Design review of a minibinder against 4-oxalocrotonate tautomerase

The target was a 4-oxalocrotonate tautomerase from an unclassified Spirochaetota bacterium.

Target sequence: MPLVKISMRDTNPAANRDAKKKLLDILHDALVEVFKIPDFDRSQRLEIYAPDDFELPSNKTPDAMLIEITAFPGRTTDTKKTLYRSIVDRIHAGFGIPSNDITIVIYEPGLECWGIRGGQIAAEVDMGFNLKV

The starting design was a helical minibinder of 92 residues: GDLEERFKELFRKLKEEFEDNEDAYEYLLELMYSFDDNYGGFDEEEFVEEFFEFVGLVLDLFEENGVDEELTREFRELMLEFFEIALREIRQ

In silico complex, binder last:
Amino acid sequence: MPLVKISMRDTNPAANRDAKKKLLDILHDALVEVFKIPDFDRSQRLEIYAPDDFELPSNKTPDAMLIEITAFPGRTTDTKKTLYRSIVDRIHAGFGIPSNDITIVIYEPGLECWGIRGGQIAAEVDMGFNLKV
Amino acid sequence: GDLEERFKELFRKLKEEFEDNEDAYEYLLELMYSFDDNYGGFDEEEFVEEFFEFVGLVLDLFEENGVDEELTREFRELMLEFFEIALREIRQ
Repeated sequence: MPLVKISMRDTNPAANRDAKKKLLDILHDALVEVFKIPDFDRSQRLEIYAPDDFELPSNKTPDAMLIEITAFPGRTTDTKKTLYRSIVDRIHAGFGIPSNDITIVIYEPGLECWGIRGGQIAAEVDMGFNLKV
Repeated sequence: GDLEERFKELFRKLKEEFEDNEDAYEYLLELMYSFDDNYGGFDEEEFVEEFFEFVGLVLDLFEENGVDEELTREFRELMLEFFEIALREIRQ
């Protein structure tokens, strides 16, 4: 269920057409390995900005990224720490982007904040499988 | 249907099993919702592969949390019944 959004400038080495797939694979593979999600659970989007629309503090290079992950609550701090390190190391190795340029934020809204299964609140959905036969 | 009601009852018992580890229960729910939301789009080969991966993750979680063996057996049985029904529908 984790929802991924990656924000960067259009000049980022990961922003060209062929590089986007590699970046999305890095994020997905890290989530599968660390957050233990199924391989099919892949909900990711990119937000690519003109440089004037993505303002950066002076301690970041132009290749900085903001990675936002929205997931159900329940992963430990140690799991999150492992996830951050995995993502940062793989992006640095894959694109040469400095580790300090990569900011990761995890949002874990309570189950009442998830509208799923056709507009239902996740906290109130029955805990059985719906057979659609 | 009958299968849905049996899953609801099983999960009522599983919630009690996880009462001292709400985080693990929330992860279980995430796995269940993810599979339920996606399996309708799988072809036969994809469904078989992804179904067993998904079940493996849930069973690993049950083992890590010491879930009662009877509940684990009941989960396996219900998942196999679901598998047979869903696979038949995909083949149509």

The site consisted mostly of target loops: the N-terminus at M1, the stretches from K36 to D41 and F72 to R75, I116 and R117, and the tail from V125 onward. Every structure and binding outcome here was computed, and none was measured. Each variant was built on the working design, the best so far, and compared with it. Substitutions always refer to the binder.

The first variant, E26D/Y33N/F54M, was predicted to bind far worse and could not be placed reliably on the target. In helix 2, binder Y33 had lain against target F72, I116, R117, V125 and M127 and hydrogen-bonded to the A122 backbone. A small, polar asparagine probably could not cover that largely nonpolar patch. Binder E26 had touched target P73, and binder F54 target F129, so either could have contributed.

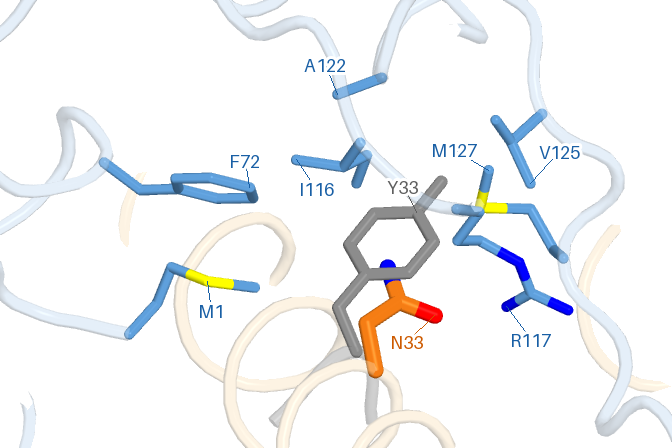
Y33N laid onto the earlier pose near target F72, I116 and M127, with the old side chain gray, the new one orange and target residues blue. Dashes in these pictures mark polar contacts in a single prediction; the text goes by what most predictions agree on, which may be fewer bonds.

L31N/Y33D/F42W was also predicted to bind far worse, with no dependable pose. It put polar groups where binder L31 had met target P38 and where Y33 had sat, while enlarging the loop residue beside target F40. The cost of burying an amide and a carboxylate was a plausible cause.

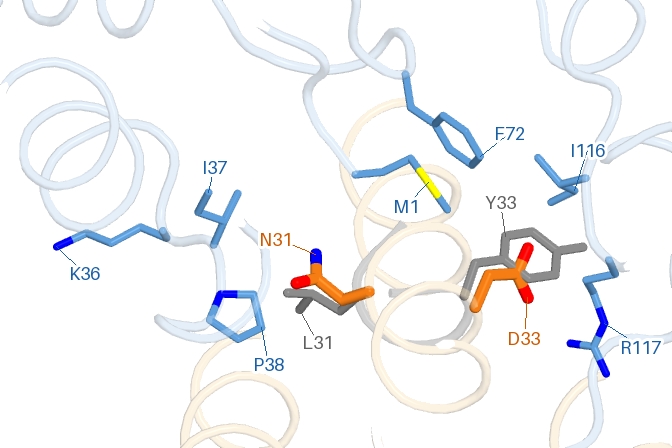
Y33D and L31N laid onto the earlier pose near target P38, F72 and I116.

Y39F/I85Y left predicted binding about the same. Without its hydroxyl, binder residue 39 traded a hydrogen bond to the target N130 backbone for contact with F129 and V133. In helix 4, residue 85 shifted from target V133 to L131. The exchanges may have balanced out, and neither was kept.

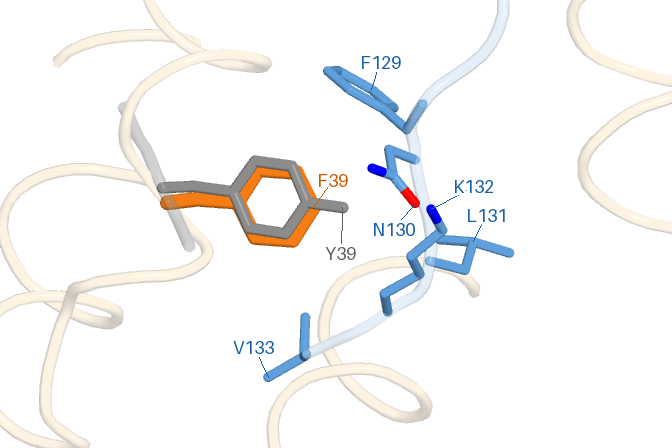
Y39F beside target F129, N130 and V133.

F7L/S34A/F42W was predicted to bind better and became the working design. Binder L7 in helix 1 still met target F129, and W42 still met target F40, now joined there by binder F54. Binder A34 stayed against target D41 but gave up the serine's hydrogen bonds to it and to the M1 backbone. Alanine's preference for helices or tryptophan's broader ring may have helped, but the contacts did not single out a cause.

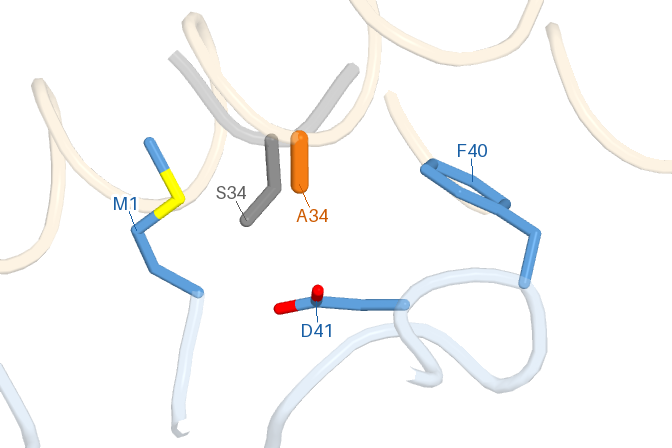
S34A beside target M1, F40 and D41.

For E4L/F11I/Y33S, the prediction was far worse binding and no trustworthy pose. Binder E4 had only grazed target G128 and F129, while F11 had rested on target M127. Serine would leave the Y33 patch mostly uncovered, making it the likeliest culprit, though the smaller residue 11 may have added to the loss.

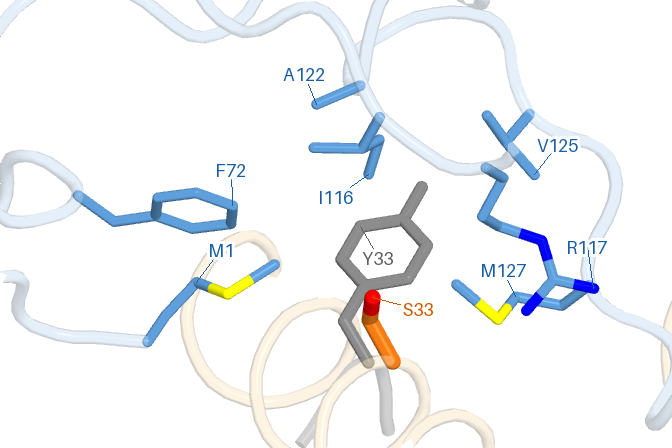
Y33S laid onto the earlier pose near target F72, I116, V125 and M127.

Y33F/F35Y was predicted to bind worse. Binder F33 kept most of the tyrosine's contacts but lost target M1 and the hydrogen bond to A122. Binder Y35 remained against target F40 and F129, while binder F54 lost F40. The cost could have come from removing one hydroxyl or from adding the other in nonpolar surroundings.

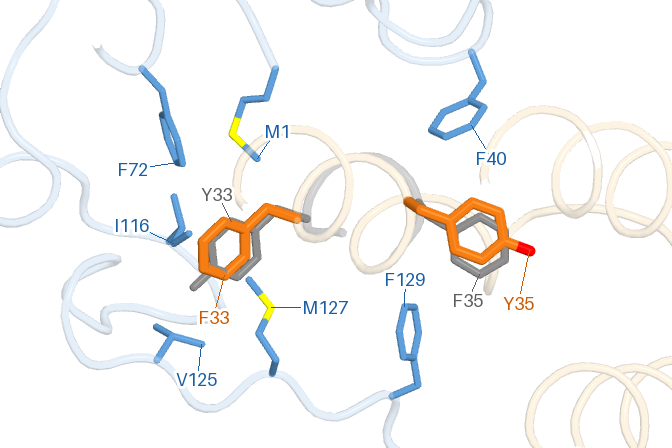
Y33F and F35Y among target F40, F72, M127 and F129.

Predicted binding was essentially unchanged with K8R/Y33L/E53Q, which was not adopted. Binder L33 still reached target F72, I116, V125 and M127, though not M1, R117 or A122. Binder R8 formed a salt bridge with target D126, and Q53 in helix 3 kept the hydrogen bond to the target D39 backbone while adding contact with P38. These gains may have masked a loss, but nonpolar bulk at 33 seemed to matter more than the ring or its hydroxyl.

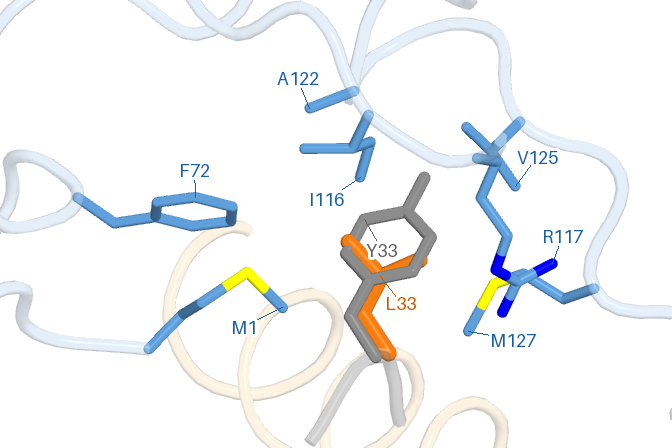
Y33L among target F72, I116, V125 and M127.

L7R/E30T was predicted to bind far worse, and its placement was uncertain. Arginine brought a charge to where binder L7 had met target F129. Threonine removed binder E30's salt bridge with target R75 and was probably too short to reach M1 and F72. Either change could have been enough.

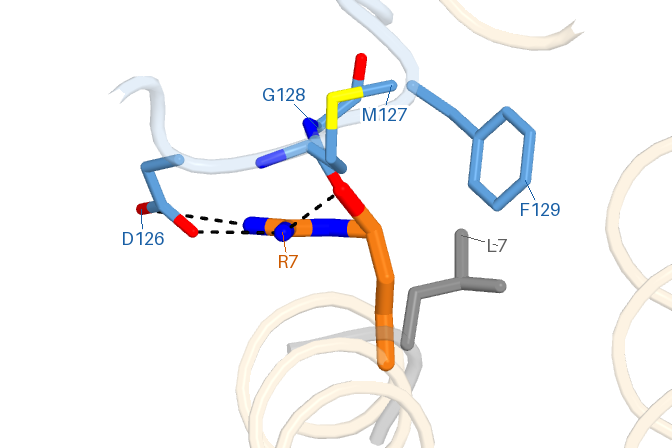
L7R near target M127, G128 and F129.

L31R/E50R likewise gave far worse predicted binding, without a credible pose. Binder E50 had sat near the like-charged target D39, so reversing its charge might have been expected to help. That cast more suspicion on the long, charged arginine replacing binder L31 against target P38.

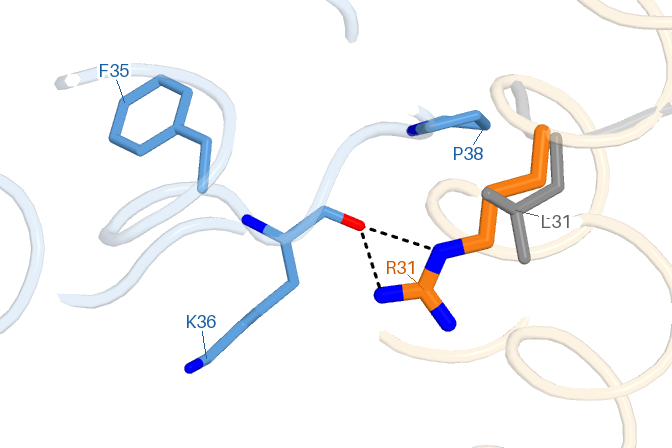
L31R near target F35, K36 and P38.

With L31Y/W42F, binding was again predicted to be far worse, and no reliable pose emerged. Phenylalanine at 42 had been compatible with target F40 in the starting design. The likelier problem was therefore tyrosine at 31, perhaps too bulky for the space beside target P38.

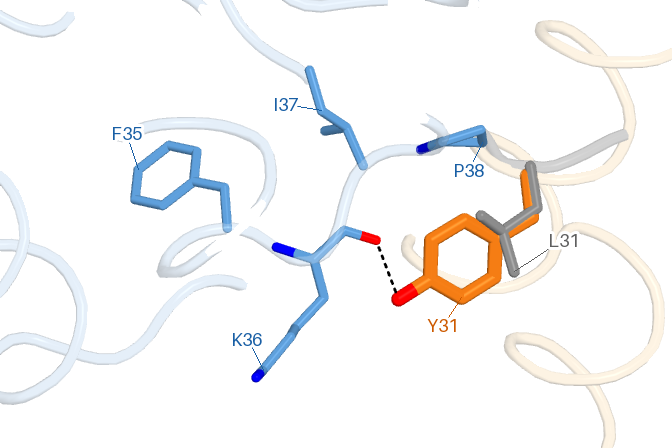
L31Y near target K36, I37 and P38.

E26A/E89R was predicted to bind far better, and both substitutions were carried forward. Binder E26 had pressed against target P73 and L111, whereas alanine only brushed them and F72. At the end of helix 4, binder E89 had hardly reached target V133, but arginine lay against it and hydrogen-bonded to the K132 backbone. Binder L29 also gained target F72, and F11 gained target F129. Removing a charge from a nonpolar spot and securing the target's tail could both have helped.

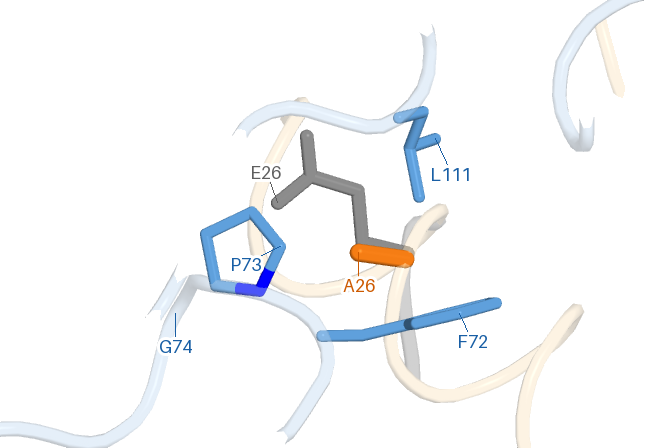
E26A beside target F72, P73 and L111.

D23G/E50N was predicted to bind better and became the next working design. Binder D23 had touched target G74, and glycine left only a glancing contact there, while binder A26 settled against target P73. Binder N50 kept its contact with target F40 without placing a negative charge beside D39. Closer approach and relief of repulsion were both reasonable explanations.

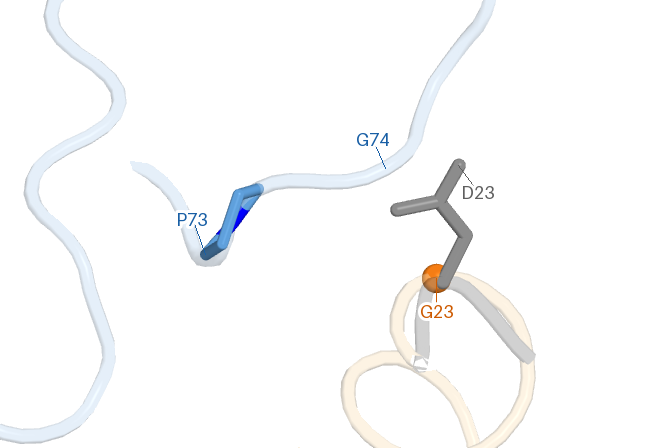
D23G beside target P73 and G74.

F11N/D36E/N38V was predicted to bind worse. Binder N11 retained target M127 but lost F129. Binder E36 kept the salt bridge with target R117 but lost M127, and V38 stayed on target F40. Binder E4 and L7 also lost target G128, suggesting a looser hold by helix 1 on the tail.

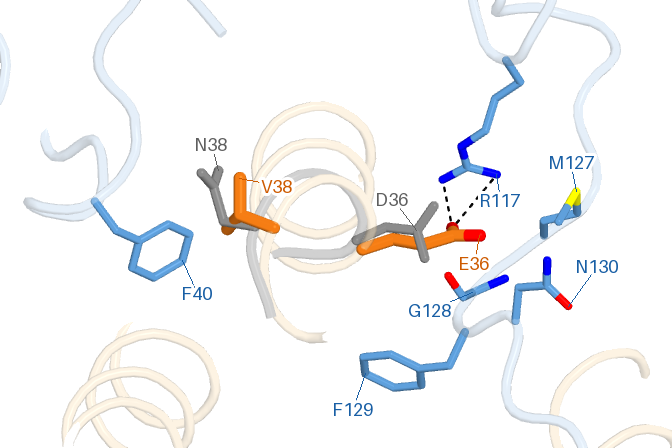
D36E and N38V near target F40, R117, M127 and F129.

Far worse binding was predicted for R12Y/L31P. Binder R12 had formed a salt bridge with target D126, whereas tyrosine found no lasting contact, although binder K8 took over the pairing. Binder P31 still touched target P38, but binder Y27 lost target K36 and the hydrogen bond to its backbone. Proline lacks the amide hydrogen a helix needs and may have distorted helix 2.

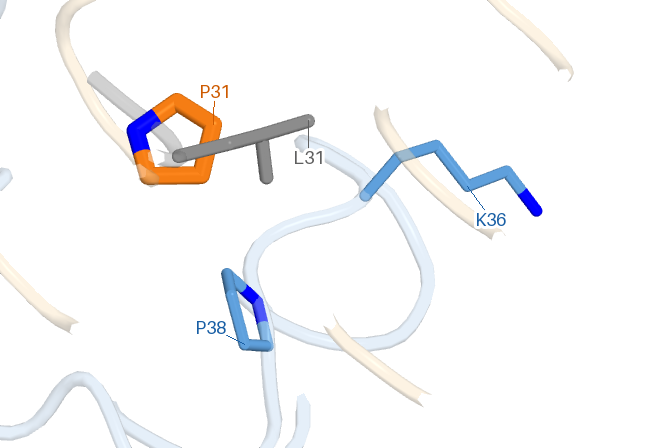
L31P beside target K36 and P38.

F11L/M32W/E53I was predicted to bind worse. Binder L11 lost target F129 and only skimmed V125 and M127, while W32 kept target F129 but lost M127. Binder I53 stayed on target P38 but could not supply the glutamate's hydrogen bond to the D39 backbone. Each substitution gave up something, so the loss may have been shared.

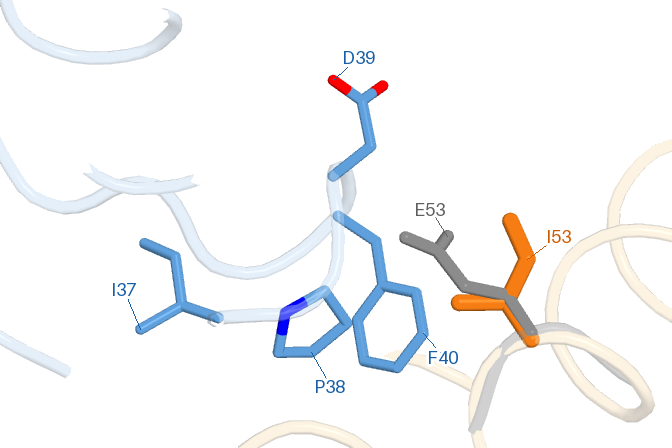
E53I beside target P38, D39 and F40.

A26E/F82M was predicted to bind worse as well. Binder A26 had by then nestled against target F72, P73 and L111, but the restored glutamate touched only P73. Binder M82 kept the phenylalanine's contacts with target F129 and L131, while binder F11 lost F129. This supported a preference for alanine at 26, although an effect of methionine could not be excluded.

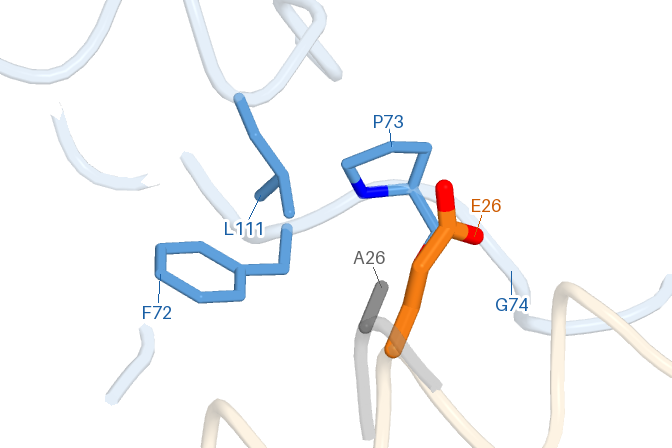
A26E beside target F72, P73 and L111.

The best design overall carried F7L/D23G/E26A/S34A/F42W/E50N/E89R. It had a confidently modelled interface and was predicted to bind far better than the starting design.

Final sequence: GDLEERLKELFRKLKEEFEDNEGAYAYLLELMYAFDDNYGGWDEEEFVENFFEFVGLVLDLFEENGVDEELTREFRELMLEFFEIALRRIRQ

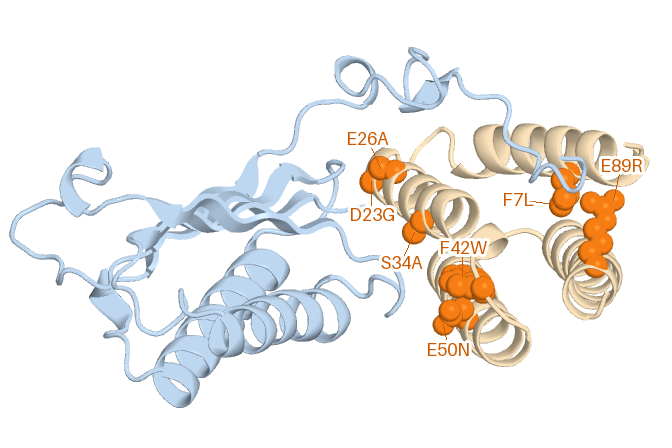
The final complex, with the target pale blue, the binder pale orange and side chains that differ from the start as orange spheres.

Because substitutions always came in groups, the preferences at single positions remained inferences. The predictions favored an interface built around binder helix 2: a large hydrophobic residue at 33, with tyrosine the best supported, against target F72, I116, V125 and M127, and leucine at 31 against target P38. Binder E30 and D36 supplied acidic partners for target R75 and R117, and small residues at 23 and 26 suited the target loop around P73.

On the target's tail, the predictions favored nonpolar binder L7, F11, M32, F35, F54 and F82 around F129, a basic residue near D126, and arginine at 89 reaching the backbone. Around target D39 and F40, they favored an aromatic at binder 42, a neutral residue at 50 and a hydrogen-bonding side chain at 53. They argued against small polar or acidic residues at 33, against asparagine, arginine, tyrosine or proline at 31, and against shrinking F11 or restoring glutamate at 26.